# Reading a nanobody interface on a CopG family regulator

The target is a CopG family transcriptional regulator, possibly just one domain of it: MNRKIGIVGIIVAERNKNAPLVNQILSEHAEIILARMGIPQKETDTGFISLFVEGNTDRIGSLTGKLGMIKGVTVKSLLISEKEKK

The starting binder is a nanobody (VHH): QVQLQESGGGLEQPGGSLRLSCATSGVDFRESQIGWYRQAPGKQRELVATFPTGDEKLYADFVEGRFTISRDNAKNTVYLQMNGLRPEDTAVYYCHALSRDPRTGLFIDYWGQGTQVTVSS

Modelled complex:
């Protein structure tokens, strides 16, 4: 009922500083993460992470909220409601 | 000291409207995720609406466009406009803030005392 599926895009500035906490938050939300792709940009110490997510809307909100509170981390999502039947 | 004070609950008829308010103090309002959860008797607390990051809005599926979350940064207040109320919306509605403690770096959840919304059948 209260479920979403979609994509979460994450830009991690100051990657060496921020990556540990970013990775901890991702690990804590593993149950909603279907797939993860990361692309480092070493010249600017920046990381790009794309997630495919499916799960409880509350948990997706927690994930994006915690990530977005880290200075230097930008989060955007594209989510749709996942309905079992119509 | 963090305080989240809900108001605006009450008894309504199906199809009616209520506007909930959450006045906040002691949180970094602009840097916190603030929103609304609800809990009906015998059920788990569930998200209704929140601002997950920045100005983005996130709604539970059951809202179906009937509720609108908004905020007034000057008053450190978050609102939930509830239209098209149904008996299934009967619950205690809680204001919730997720903040990062700048001293420890820990994420902390804060909850209000709740306001009862009752929609007669």
């Amino acid at each position: 009922m209260n479920r979403k599926i979609g994509i979460v895009g994450i830009i991690v500035a100051e990657r060496n500083k921020n990556a540990p906490l970013v990775n901890q938050i991702l690990s804590e939300h593993a149950e909603i993460i279907l797939a993860r792709m990361g692309i480092p940009q070493k010249e600017t110490d920046t990381g790009f992470i794309s997630l495919f997510v499916e799960g409880n809307t509350d948990r997706i909100g927690s994930l994006t909220g915690k990530l977005g509170m880290i200075k230097g981390v930008t989060v955007k999502s594209l989510l749709i409601s996942e309905k079992e039947k119509k | 000291q963090v305080q989240l004070q809900e108001s605006g609950g009450g008894l309504e008829q199906p199809g009616g409207s209520l506007r909930l308010s959450c006045a906040t103090s002691g949180v970094d309002f602009r840097e916190s995720q603030i929103g609304w959860y609800r809990q009906a008797p015998g059920k788990q607390r569930e998200l209704v609406a929140t601002f997950p990051t920045g100005d983005e809005k996130l709604y539970a599926d059951f809202v179906e466009g009937r509720f609108t979350i908004s905020r007034d940064n000057a008053k450190n207040t978050v609102y939930l406009q509830m239209n098209g109320l149904r008996p299934e919306d009967t619950a205690v509605y809680y204001c919730h803030a997720l903040s990062r403690d700048p001293r420890t770096g820990l994420f902390i959840d804060y909850w209000g005392q709740g306001t009862q919304v009752t929609v007669s059948s």

Residues are numbered sequentially along each chain, not by an antibody scheme. All structures and binding changes here are computed, and none has been checked by measurement.

The site spans a helical face of the target, from T57 to M69 with L21 and I25 nearby, a strand running from V75 to S81, and the N-terminus. The binder's framework meets target T57, D58 and the N-terminal residues, CDR1 reaches G61, and CDR2 approaches the strand. In CDR3, binder L98 and F107 rest against target K66 and M69.

Each variant is made from the best design so far, called the template, and compared with it.

## CDR3 and CDR2, along the helix and strand

Q: In CDR3, binder S99 grazes target M69, and R100 lies against it. What does S99→D/R100→H do?

A: The pair is expected to reduce affinity sharply, and the starting design remains the template. No reliable bound arrangement emerges. Aspartate may be awkward beside a greasy methionine, or histidine may lack arginine's reach, but the two effects cannot be separated.

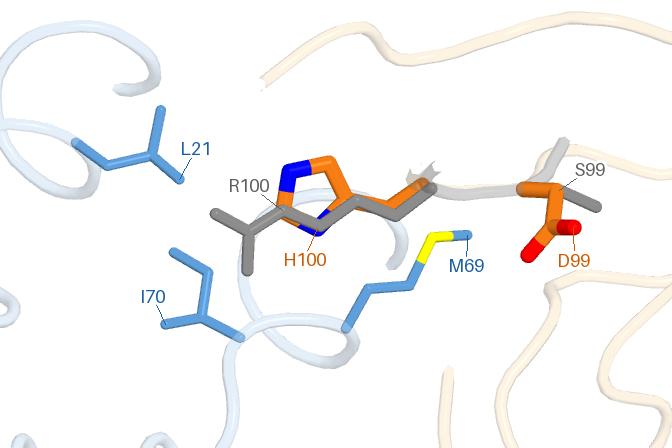
S99→D/R100→H near target L21, M69 and I70, with old side chains gray, new ones orange and target residues blue. These views use one predicted model apiece and draw its polar contacts as dashes; only those that persist from model to model count as bonds in the text.

Q: Binder T53, in CDR2, only brushes target T64, G68 and V75. How does T53→Y fare?

A: It is expected to enhance affinity and becomes the template. The tyrosine settles against target T64, V75 and K76 and hydrogen-bonds to both the backbone and side chain of S77. A ring with a polar tip probably suits this spot because it can cover nonpolar surface while reaching the strand's polar groups.

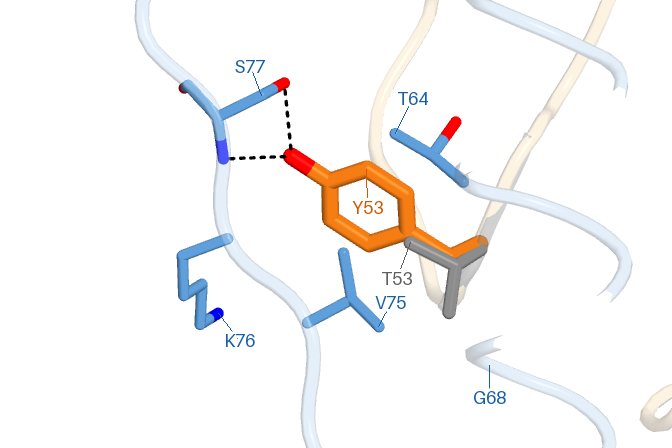
T53→Y among target T64, G68, V75, K76 and S77.

Q: Binder D55, also in CDR2, makes no lasting contact with the target. What follows from D55→G?

A: The variant scores below the template and is dropped. G55 skims target V75, and binder E56 gains a hydrogen bond to target S77. However, binder Y53 loses its contacts with target T64 and K76 and its bond to the S77 backbone. Glycine may let the loop move in a way that unseats the ring.

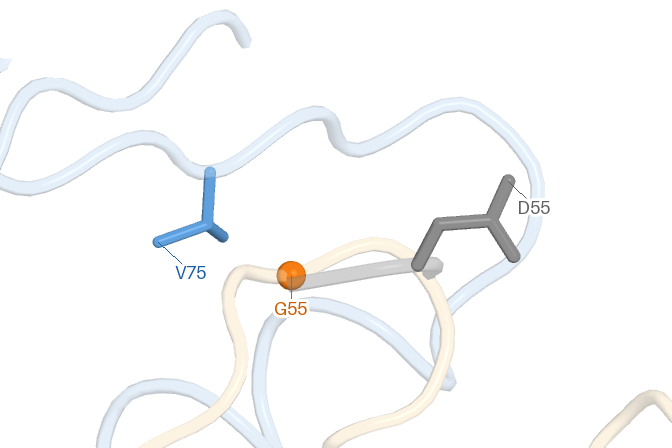
D55→G beside target V75, with the old binder laid onto the new pose.

Q: What happens with S99→T, which adds a methyl group where the binder's CDR3 lightly touches target M69?

A: This edit is expected to hurt, so S99 stays. Threonine touches M69 just as lightly, while over in CDR2, binder Y53 loses its contact with target K76 and its bond to the S77 side chain. Nothing local explains that distant change.

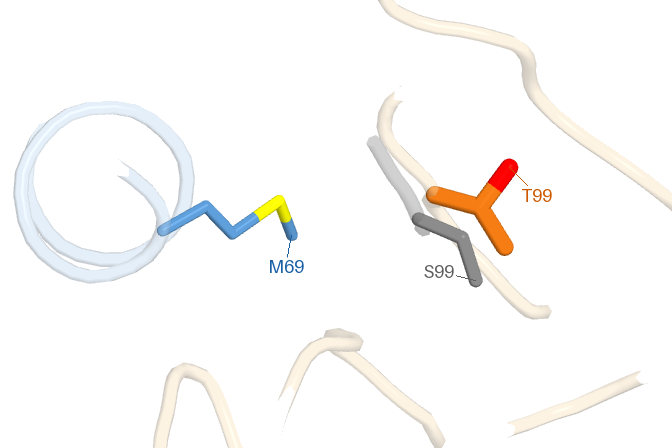
S99→T next to target M69.

Q: Binder P52 grazes target G61, T64 and G65, and Y53 spans from T64 to the strand. What about P52→L/Y53→T in CDR2?

A: The result is a poorer predicted binder, and neither edit is kept. L52 only brushes target G61 and T64, while T53 rests on G68 without reaching the strand. Losing the tyrosine's contacts with little in return may be the cost, though removing proline could also disturb the loop.

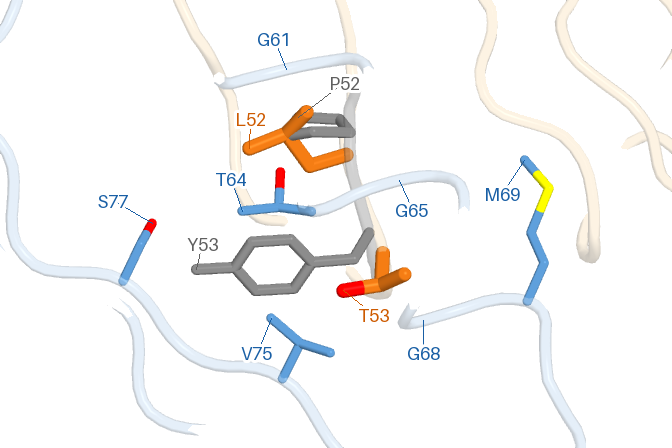
P52→L/Y53→T with target G61, T64, G65, G68, M69, V75 and S77.

## CDR1 and its neighbouring loops

Q: In CDR1, binder E31 has only a glancing contact with target M69. What does E31→G bring?

A: It is expected to help, and G31 joins Y53 in the template. The contact with M69 remains marginal, so the interface offers no direct explanation. Glycine may allow a more comfortable loop shape, or remove a charge that contributes little.

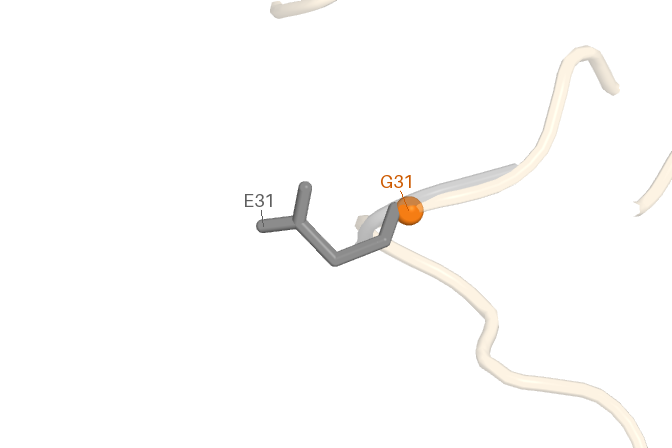
E31→G, with no target residue close enough to be drawn.

Q: Binder D55 still has no steady partner on the target. How does D55→G fare with G31 in place?

A: It is expected to reduce affinity and is not adopted. G55 finds no partner either. Binder Y53 shifts toward target G68 and M69, giving up T64, V75 and its bond to the S77 backbone. The aspartate may help hold the loop in a shape that suits tyrosine.

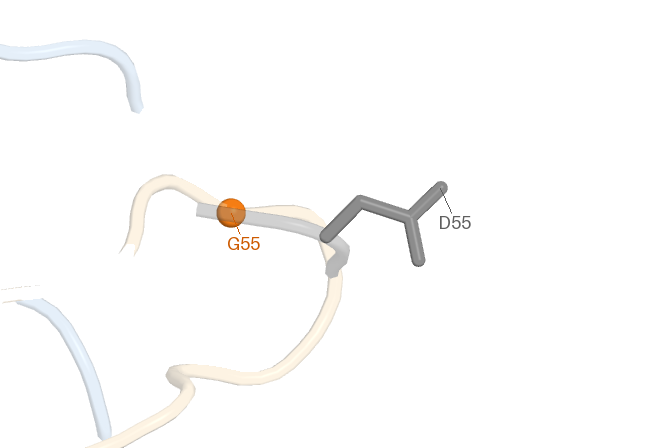
D55→G, with the old binder laid onto the new pose and no target residue near enough to draw.

Q: Binder F107, in CDR3, nestles against target I25, K66 and M69. What is the effect of F107→W?

A: The variant scores far below the template, so F107 stays. The complex cannot be modelled with confidence. Tryptophan is also aromatic, but its larger ring system may not fit the space between these target side chains.

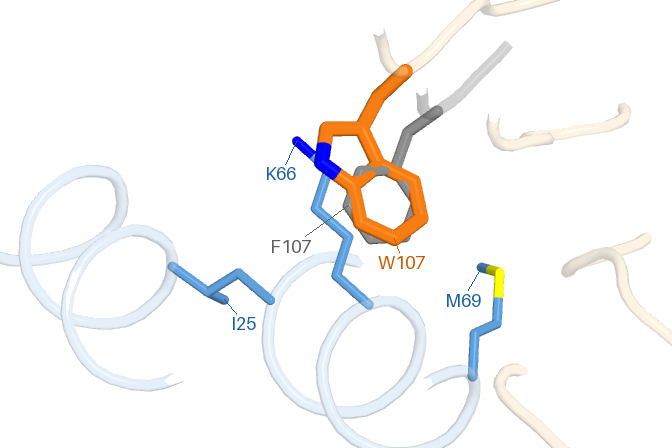
F107→W beside target I25, K66 and M69.

Q: Binder S99 still skims target M69. What does S99→T do in the template carrying G31?

A: Predicted affinity is about the same, and the template is unchanged. T99 makes the same faint contact, so the extra methyl group appears to find nothing useful to cover.

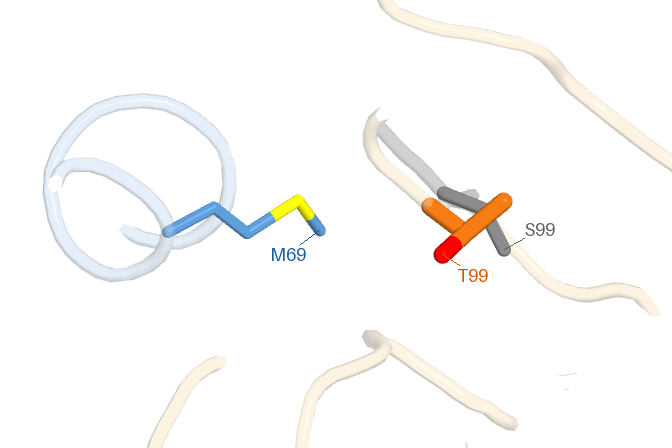
S99→T near target M69.

## The CDR2 side chain facing the strand

Q: Binder Y53 lies against target T64, V75 and K76 and hydrogen-bonds to the S77 backbone. What comes of Y53→E?

A: It is expected to hurt badly and is discarded. No dependable pose is found. Although target K76 offers a positive charge nearby, glutamate probably pays too much for sitting against the nonpolar parts of T64 and V75.

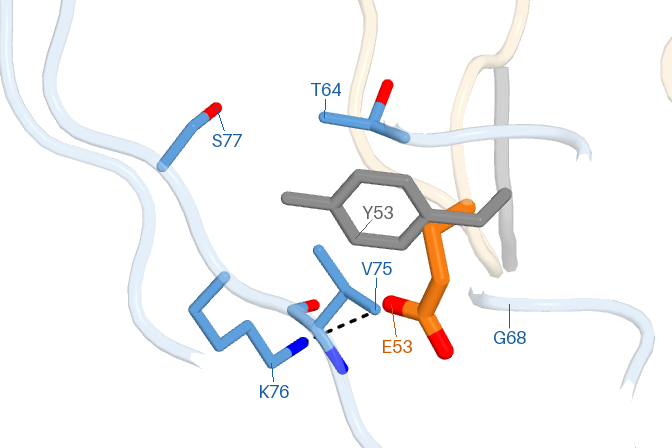
Y53→E among target T64, G68, V75, K76 and S77.

Q: And Y53→F, which removes only the hydroxyl that binds the backbone of target S77?

A: This is a poorer predicted binder, so tyrosine stays. Phenylalanine keeps the contacts with target T64, V75 and K76 but cannot make the hydrogen bond. That close comparison suggests the bond to the strand is part of tyrosine's value.

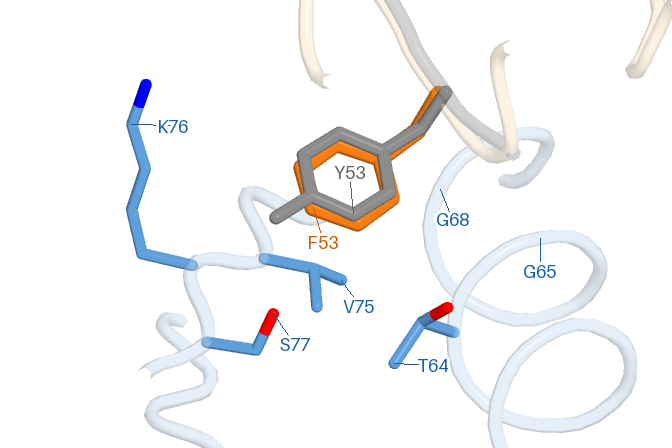
Y53→F with target T64, G65, G68, V75, K76 and S77.

## The loops around target M69

Q: Binder G31, in CDR1, sits at the very edge of contact with target M69. How does G31→I compare?

A: It is expected to reduce affinity greatly, and G31 is retained. Isoleucine still only grazes M69, so contacts do not account for the drop. With glycine ahead of both glutamate and isoleucine, the loop may prefer backbone freedom, which a β-branched residue particularly restricts.

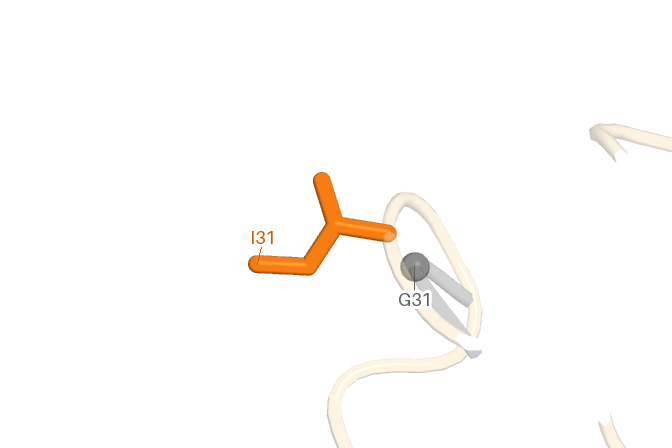
G31→I, with no target residue within drawing range.

Q: Binder D55 lacks a steady contact, and S99 brushes target M69. What happens when the edits are combined as D55→G/S99→T?

A: The pair scores below the template and is set aside. Neither new residue adds a contact. Binder E56 gains a bond to the target S77 backbone, but Y53 loses its own and slides from target T64 and V75 toward G68 and M69. This resembles D55→G alone, making glycine the likelier cause.

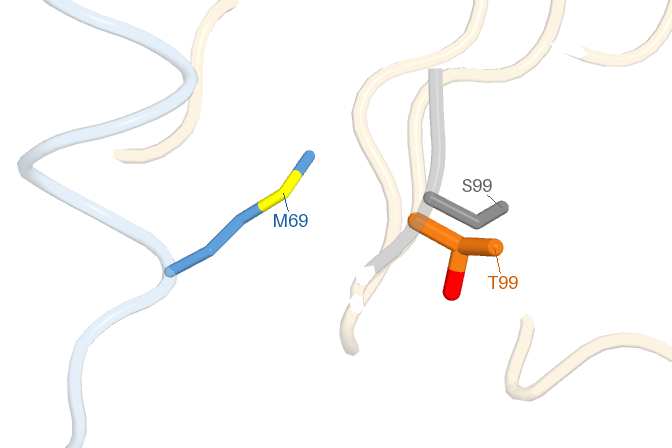
The S99→T edit of this variant, beside target M69.

Q: What does F107→R do where the binder's CDR3 ring meets target I25, K66 and M69?

A: A large loss of affinity is expected, and phenylalanine is kept. The binder has no convincing placement. Arginine would bring positive charge near target K66 and into a largely nonpolar patch. Together with the tryptophan result, this suggests that both size and chemistry matter here.

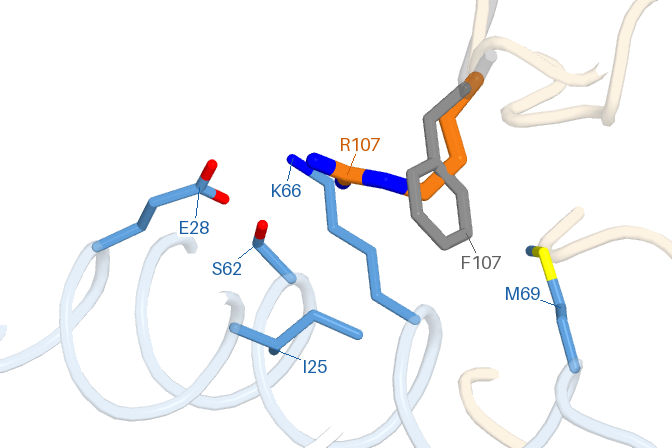
F107→R with target I25, E28, S62, K66 and M69, the variant laid onto the earlier design's pose.

Q: In CDR2, binder Y53 contacts target T64, V75, K76 and the S77 backbone, while D55 has no steady partner. What about Y53→T/D55→G?

A: The combination is expected to enhance affinity and becomes the template. T53 hydrogen-bonds to the backbone of target G65 and rests against G68 and M69. G55 forms a backbone-to-backbone bond with target V75, while the backbones of binder G54 and E56 bond to target T64 and S77, respectively.

The edits appear to cooperate, since G55 scores poorly beside Y53, and the earlier return to T53, with L52 and D55, also falls short. Glycine may let the loop lie along the strand, provided position 53 is small enough to tuck against the helix.

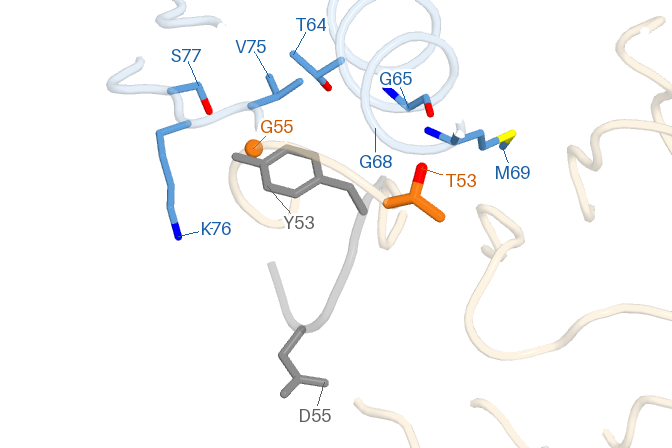
Y53→T/D55→G among target T64, G65, G68, M69, V75, K76 and S77.

Q: Binder S32, in CDR1, makes slight contact with target M69. What is the result of S32→D?

A: It is a far poorer predicted binder, so serine stays. The modelled pose is too uncertain to interpret. A charged carboxylate may be hard to accommodate beside methionine, or it may distort CDR1.

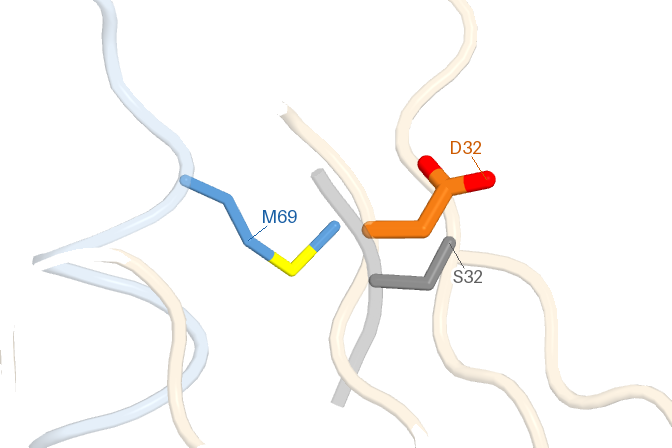
S32→D near target M69.

Q: In CDR3, binder S99 skims target M69, and R100 now only brushes L21 and M69. How does S99→T/R100→Y fare?

A: It scores about level with the template and is not carried forward. Y100 sits more firmly against target L21 and M69, while T99 remains peripheral. An aromatic ring suits those nonpolar residues, yet the closer contact brings no clear predicted gain in this pair.

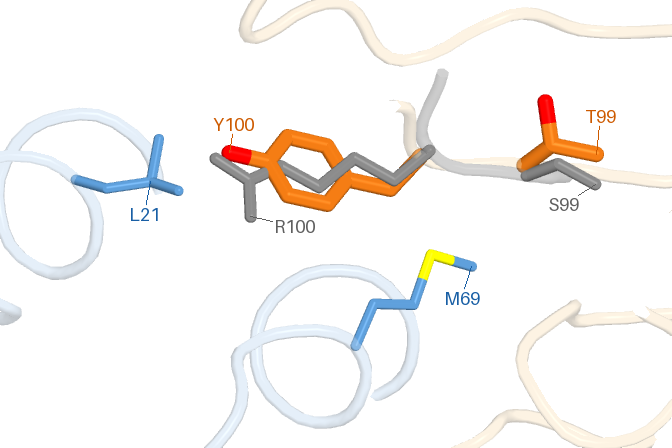
S99→T/R100→Y beside target L21 and M69.

## What this target wants

The best design overall differs from the start by E31→G/D55→G, with position 53 back at threonine: QVQLQESGGGLEQPGGSLRLSCATSGVDFRGSQIGWYRQAPGKQRELVATFPTGGEKLYADFVEGRFTISRDNAKNTVYLQMNGLRPEDTAVYYCHALSRDPRTGLFIDYWGQGTQVTVSS

It is a far better predicted binder than the start, although confidence in its modelled interface is only moderate.

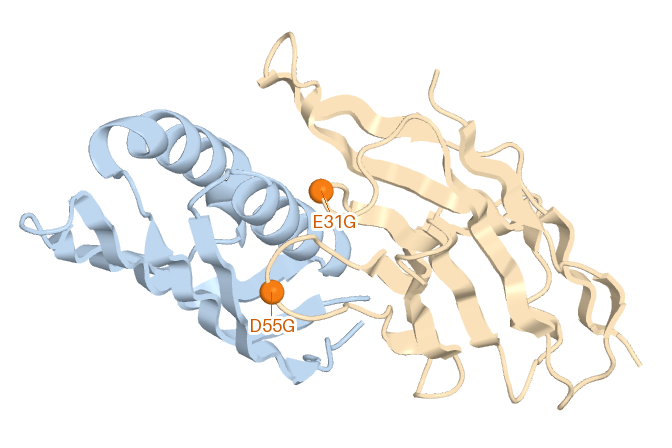
The final complex, with the target pale blue, the binder pale orange and the side chains that differ from the start as orange spheres.

The predictions favor a compact, flexible CDR2. Binder T53 fits against target G65, G68 and M69, while G54, G55 and E56 offer backbone hydrogen bonds to target T64, V75 and S77. Tyrosine at 53 is a useful alternative when D55 is present, but mixing Y53 with G55 is disfavored.

In CDR3, the modelled interface relies on nonpolar binder L98 and F107 covering target K66 and M69, with F107 also reaching I25. Phenylalanine is strongly preferred there over tryptophan or arginine. In CDR1, the predictions favor glycine at 31 and disfavor isoleucine most. They also argue against acidic residues at binder 32 and 53, and against S99→D/R100→H.

Other contacts appear in both the starting and final designs. Binder Q33 hydrogen-bonds to the target G61 backbone and Y37 to target D58, while binder L47 and L58 cover target T57. The backbone of binder Y59 bonds to target K4, and binder D61 forms a salt bridge with K4 and hydrogen bonds with target N2, R3 and S81. These polar, nonpolar and acidic partners are sensible to preserve, though no variant tests them.